# Editing a minibinder against a DUF4332 domain-containing protein

Target, a DUF4332 domain-containing protein from a Deltaproteobacteria bacterium: MRHFTAPEQLRSAREGDFSERTVLEQIYGKAVWELLLRNPRVTLPEITRIARNPKVPKPLVELICGNAGWLSNGTLRRSLLKNPQLGGAPLDKVLRAMPKGELAALIRQPSYPQPVRQAIKKLLGR

Starting minibinder, 93 residues: MSKQEELVEIINRLFAIADSIEAAEDKVYDLFVKVLNLGRSPESGLSKRFLAETAHRVARIFFALGRLFNAVDALTEEVGYENQEERERVRRQ

The binder laid two helices across a mostly helical site. This ran from a largely nonpolar patch around target F18 and P45, past the basic R49, R52, R78 and K82, to the stretch from P99 to Q109. All structures and binding outcomes here were computed rather than measured.

## 1. F15Y, E22H and A55L

Together, F15Y, E22H and A55L ranked far below the starting design. Binder F15 had nestled among target R78, E102, A105, L106 and Q109, and binder E22 had paired with target R52, while A55 had no stable partner. The mutant could not be placed reliably, and no single edit could be blamed.

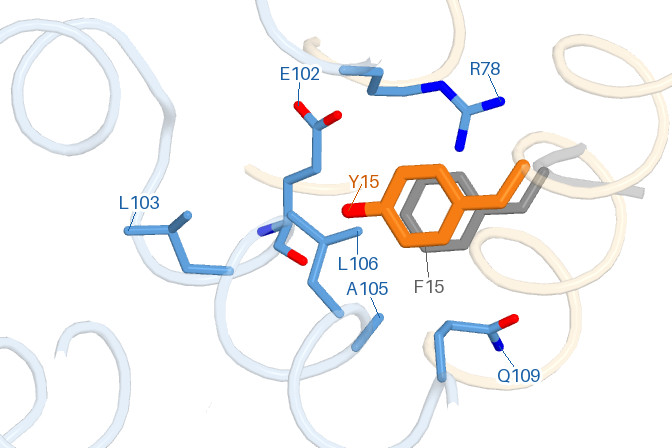
F15Y overlaid on the earlier pose near target R78, L106 and Q109, with the old side chain gray, the new one orange and target residues blue. Throughout, dashed lines are the polar contacts of just the one model drawn; only those that persist from model to model count as bonds in the text.

## 2. Q84E

Q84E left predicted affinity essentially unchanged. Glutamine and glutamate both touched target K100 and hydrogen-bonded to its backbone, so the added charge brought no new interaction. The starting design was retained.

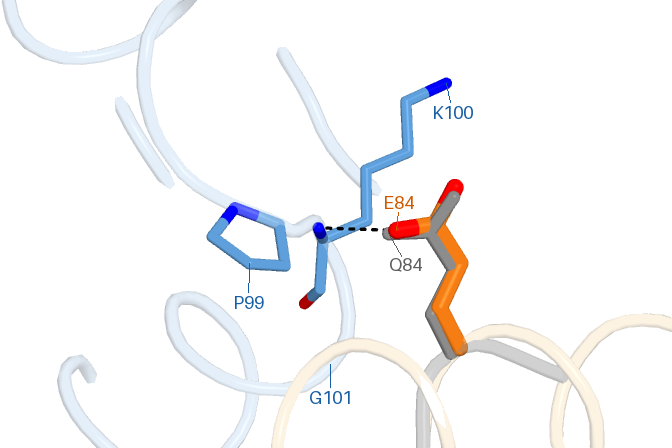
Q84E beside target P99, K100 and G101.

## 3. G80E

G80E was predicted to weaken binding greatly. Binder G80, in helix 2, had grazed target P99, G101 and E102, and the mutant had no dependable placement. Glutamate may have crowded this close approach or repelled target E102.

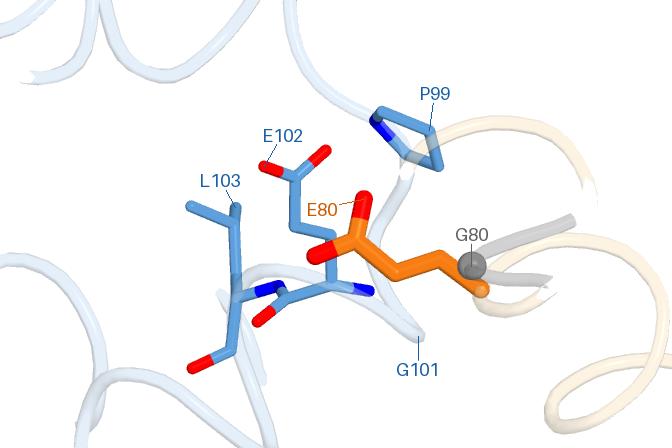
G80E overlaid on the earlier pose near target P99, G101 and E102.

## 4. E77Y

With E77Y, the modelled interface deteriorated. Tyrosine still touched target P99, but binder D73 traded its side-chain hydrogen bond and packing with target T75 for a bond to the target G74 backbone. Binder T76 also left target E102, suggesting that the cost lay in disturbed neighbours.

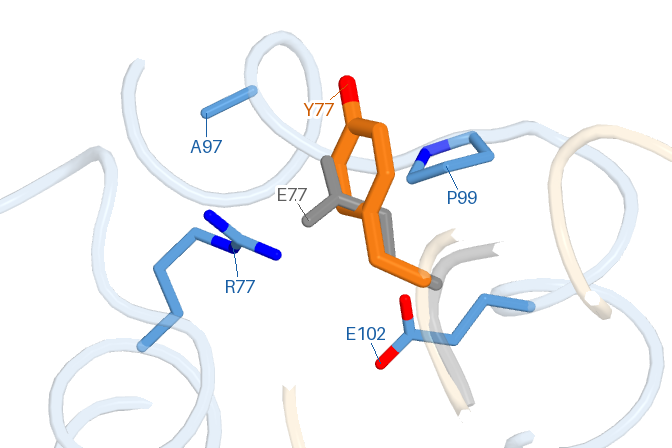
E77Y near target R77, P99 and E102.

## 5. F32L

F32L ranked level with the starting design and was not kept. The helix 1 phenylalanine had covered target F18, S19 and T22, whereas leucine reached only F18. That hydrophobic contact was apparently sufficient.

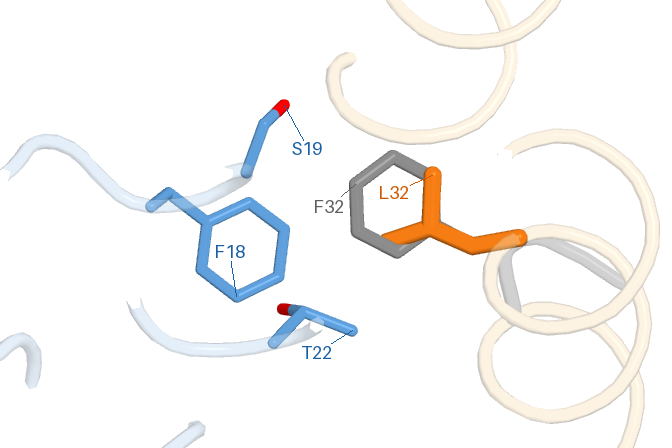
F32L facing target F18, S19 and T22.

## 6. F63N

Predicted affinity was lower with F63N. The helix 2 ring had rested against target F18, T43 and P45, while asparagine made no lasting contact. A small polar amide probably could not cover this largely nonpolar patch.

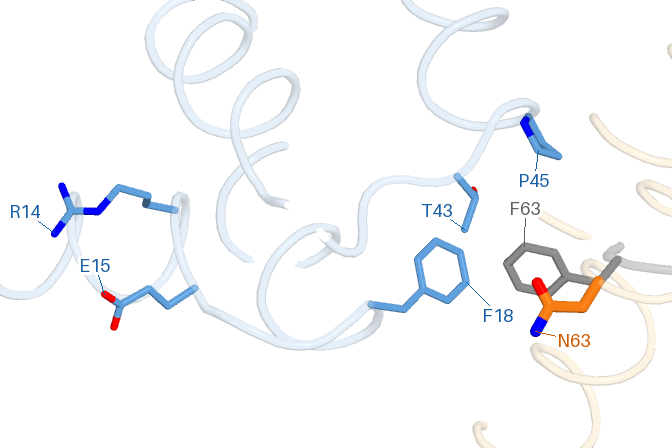
F63N near target F18, T43 and P45.

## 7. A52E

A52E made no appreciable difference to the ranking and was set aside. Neither alanine nor glutamate consistently engaged the target from this helix 2 position.

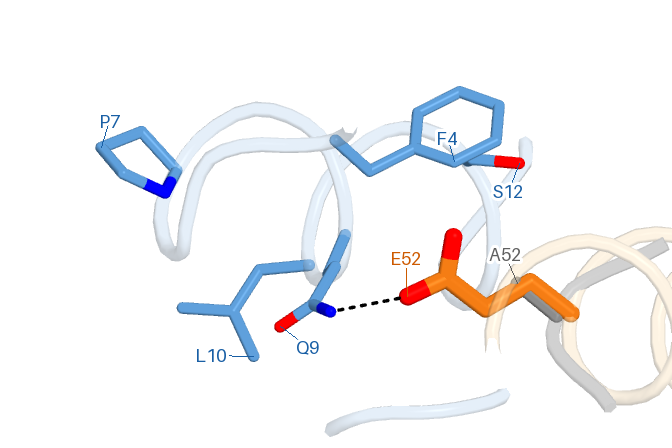
A52E with target F4, P7, Q9, L10 and S12.

## 8. E22D

E22D gave much lower predicted affinity. Aspartate preserved the salt bridge from helix 1 to target R52 but lost glutamate's packing against that arginine, while binder D73 gained a bond to the target G74 backbone. Because the edit removed a methylene and kept the charge, reach seemed to be what mattered.

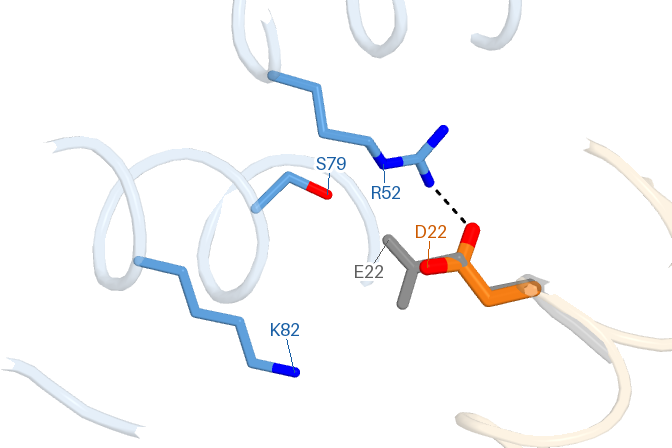
E22D near target R52, S79 and K82.

## 9. F15L, Q84E and V90L

The combination of F15L, Q84E and V90L ranked higher and became the best design so far. Binder L15 still met target R78, L106 and Q109 but gave up E102 and A105, and binder V8 also left target A105. Binder E84 kept its contacts with target K100, and position 90 remained without a partner. Q84E alone had been neutral, which pointed towards F15L without isolating it. The contacts did not explain the gain.

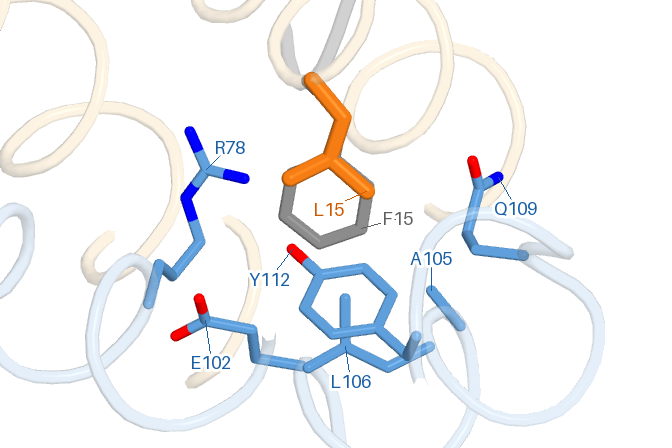
F15L among target R78, A105, L106 and Q109.

## 10. G66F

G66F was predicted to strengthen binding and was carried forward. Glycine had only brushed target P45, but the new ring extended from helix 2 to target L44, P45, T48 and T75. Binder F62 also gained target R49, although binder Y29 lost target F18 and binder D73 lost target G74. Filling vacant space with a hydrophobic group probably outweighed those losses.

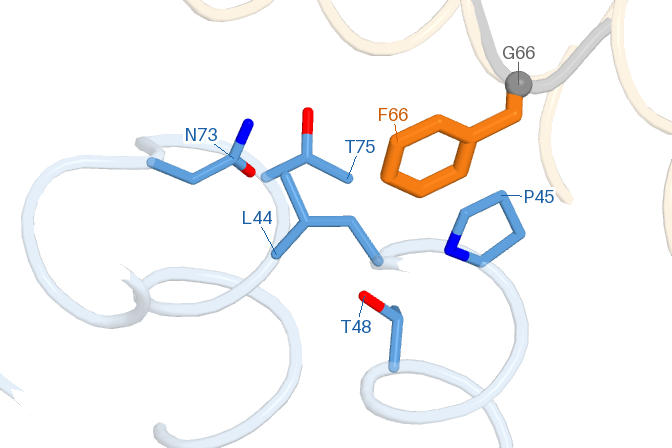
G66F with target L44, P45, T48 and T75.

## 11. E25V

E25V ranked far lower than the best design so far. Binder E25 had formed a salt bridge with target R52, and the mutant yielded no trustworthy binding arrangement. Valine removed negative charge near a basic surface and is also a poorer helix former. Either might have contributed.

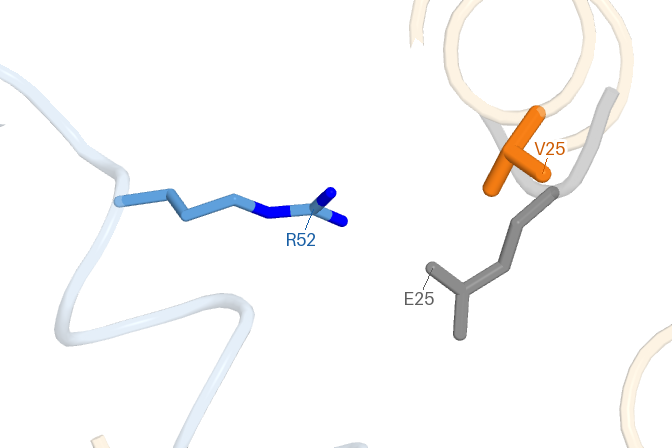
E25V overlaid on the earlier pose beside target R52.

## 12. F69H

The modelled interface improved with F69H, and the edit was kept. Histidine lay against target T75 as phenylalanine had, and may have suited the polar surroundings better. Binder R87 gained contact with target A104 but approached the like-charged target R126, and binder F62 left target R49. Binder E25 lost its bridge to target R52, so that bridge alone was unlikely to explain the E25V result.

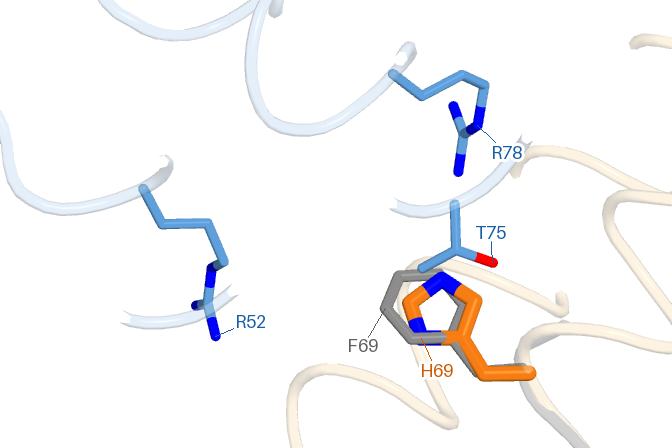
F69H near target R52, T75 and R78.

## 13. F66I

F66I lowered predicted affinity. Isoleucine retained target P45 but not L44, T48 or T75. Binder R40 and A59 also lost target I27 and F18, respectively. Hydrophobicity alone appeared insufficient without the ring's reach.

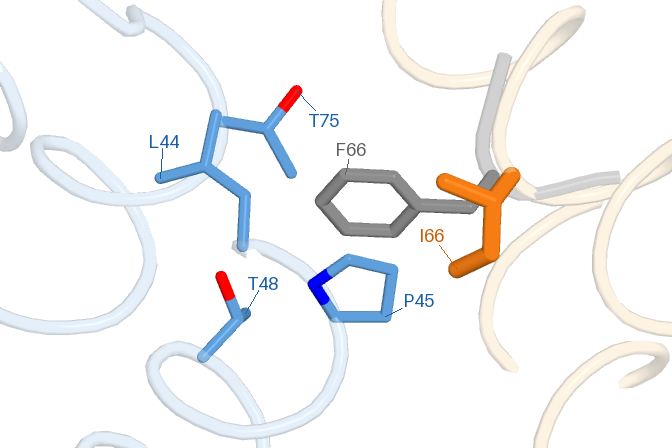
F66I facing target L44, P45, T48 and T75.

## 14. N83L

N83L ranked about even with the best design so far and was not adopted. Leucine stayed against target G101 but could not make asparagine's hydrogen bond to its backbone. Binder N70 lost its bond to target T75, and binder R87 left target A104. These interactions seemed dispensable here.

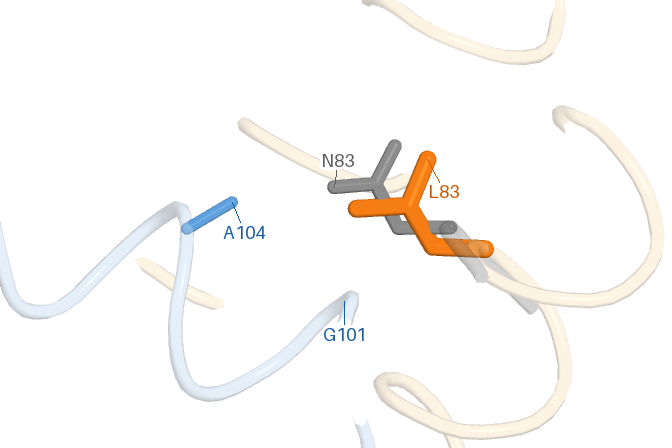
N83L beside target G101 and A104.

## 15. I11Q, D26G and Y29S

With I11Q, D26G and Y29S, the modelled interface deteriorated sharply. Binder Q11 kept target A105 and added a bond to the target G101 backbone. However, D26G erased salt bridges to target R49 and R52, and Y29S reduced packing across target F18, T22 and R49 to a glancing touch of R49. Those losses, or glycine loosening helix 1, were plausible causes that could not be separated.

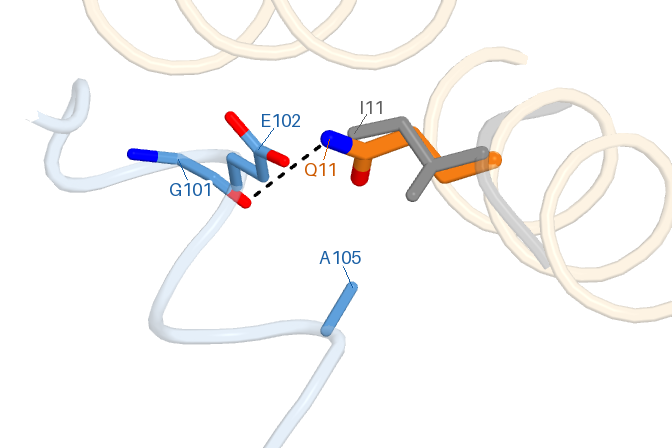
I11Q near target G101, E102 and A105.

## 16. A59Y

Predicted affinity held steady with A59Y, so alanine stayed. Tyrosine kept target F18 and added target E15, but binder R40 left target I27 and binder N70 lost its bond to target T75. Gains and losses may have cancelled.

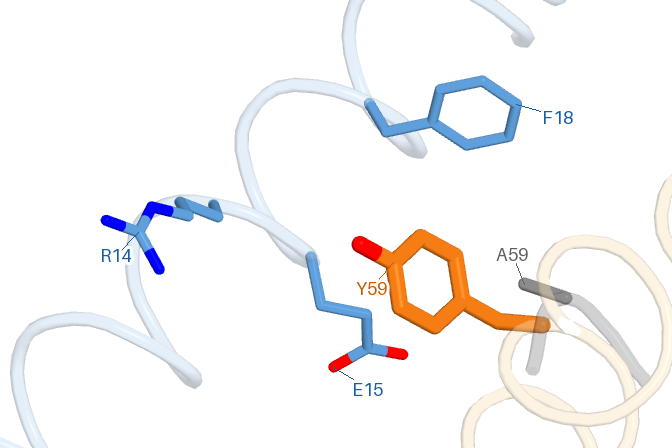
A59Y with target R14, E15 and F18.

## 17. F32V, N70L and G80R

F32V, N70L and G80R were jointly predicted to weaken binding. Binder V32 retained only target F18, and binder L70 could not reproduce the hydrogen bonds to target N73 and T75. Binder R80 bonded to target Q109, while binder N12 lost that partner and binder I11 and L15 lost some packing. Arginine may have displaced helix 1 contacts, consistent with limited room at position 80, but its effect was not isolated.

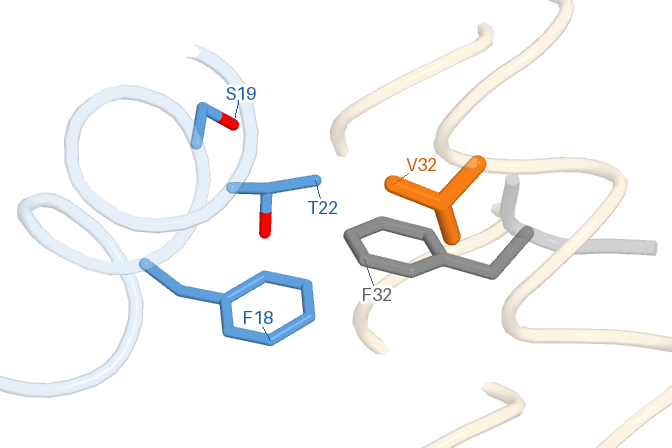
F32V facing target F18, S19 and T22.

## 18. E22Q, R60I and F66Y

The mutant carrying E22Q, R60I and F66Y ranked on a par with the best design so far and was not kept. Binder Q22 still lay against target R52 but lost the salt bridges to target R52 and K82. R60I removed a marginal contact with target E15. Binder Y66 preserved the ring's packing and added hydrogen bonds to target T48 and N73. The edits could have been individually neutral or have offset one another.

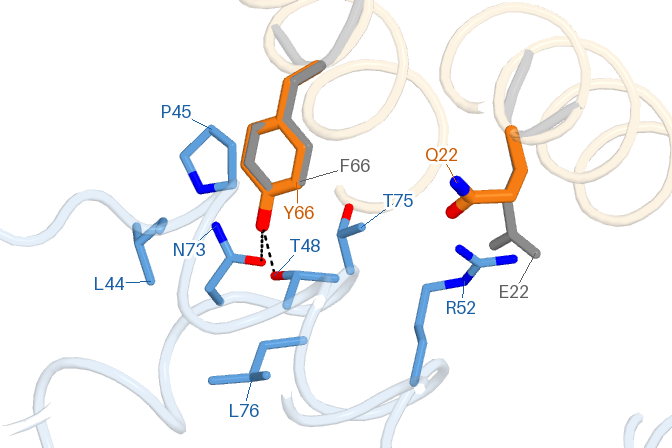
F66Y and E22Q with target P45, T48, R52, N73 and T75.

## The final design

The best design overall was mutant 12, which carried F15L, G66F, F69H, Q84E and V90L. It ranked far higher than the start, with a confidently predicted interface.

Final sequence: MSKQEELVEIINRLLAIADSIEAAEDKVYDLFVKVLNLGRSPESGLSKRFLAETAHRVARIFFALFRLHNAVDALTEEVGYENEEERERLRRQ

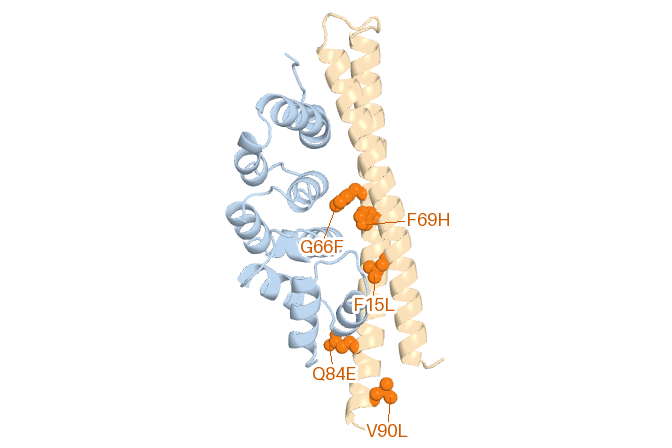
The final complex, with the target pale blue, the binder pale orange and side chains that differ from the start as orange spheres.

## What this target wants from a binder

The predictions favored aromatic coverage around target F18 and P45. Binder F63 and F66 had the clearest support, with Y29 and F62 alongside. Position 32 tolerated leucine, and extra bulk at 59 brought no benefit.

Opposite target R49, R52 and K82, the favored design carried acidic D19, E22 and D26, with length apparently important at 22. Binder H69, N70 and D73 supplied polar partners for target T75. Binder L15 covered target L106, although its advantage appeared only in combination.

The predictions argued against shortening binder E22, placing valine at 25 or tyrosine at 77, and replacing the rings at 63 or 66 with smaller side chains. They also favored keeping glycine at 80, where helix 2 passed close to target P99, G101 and E102.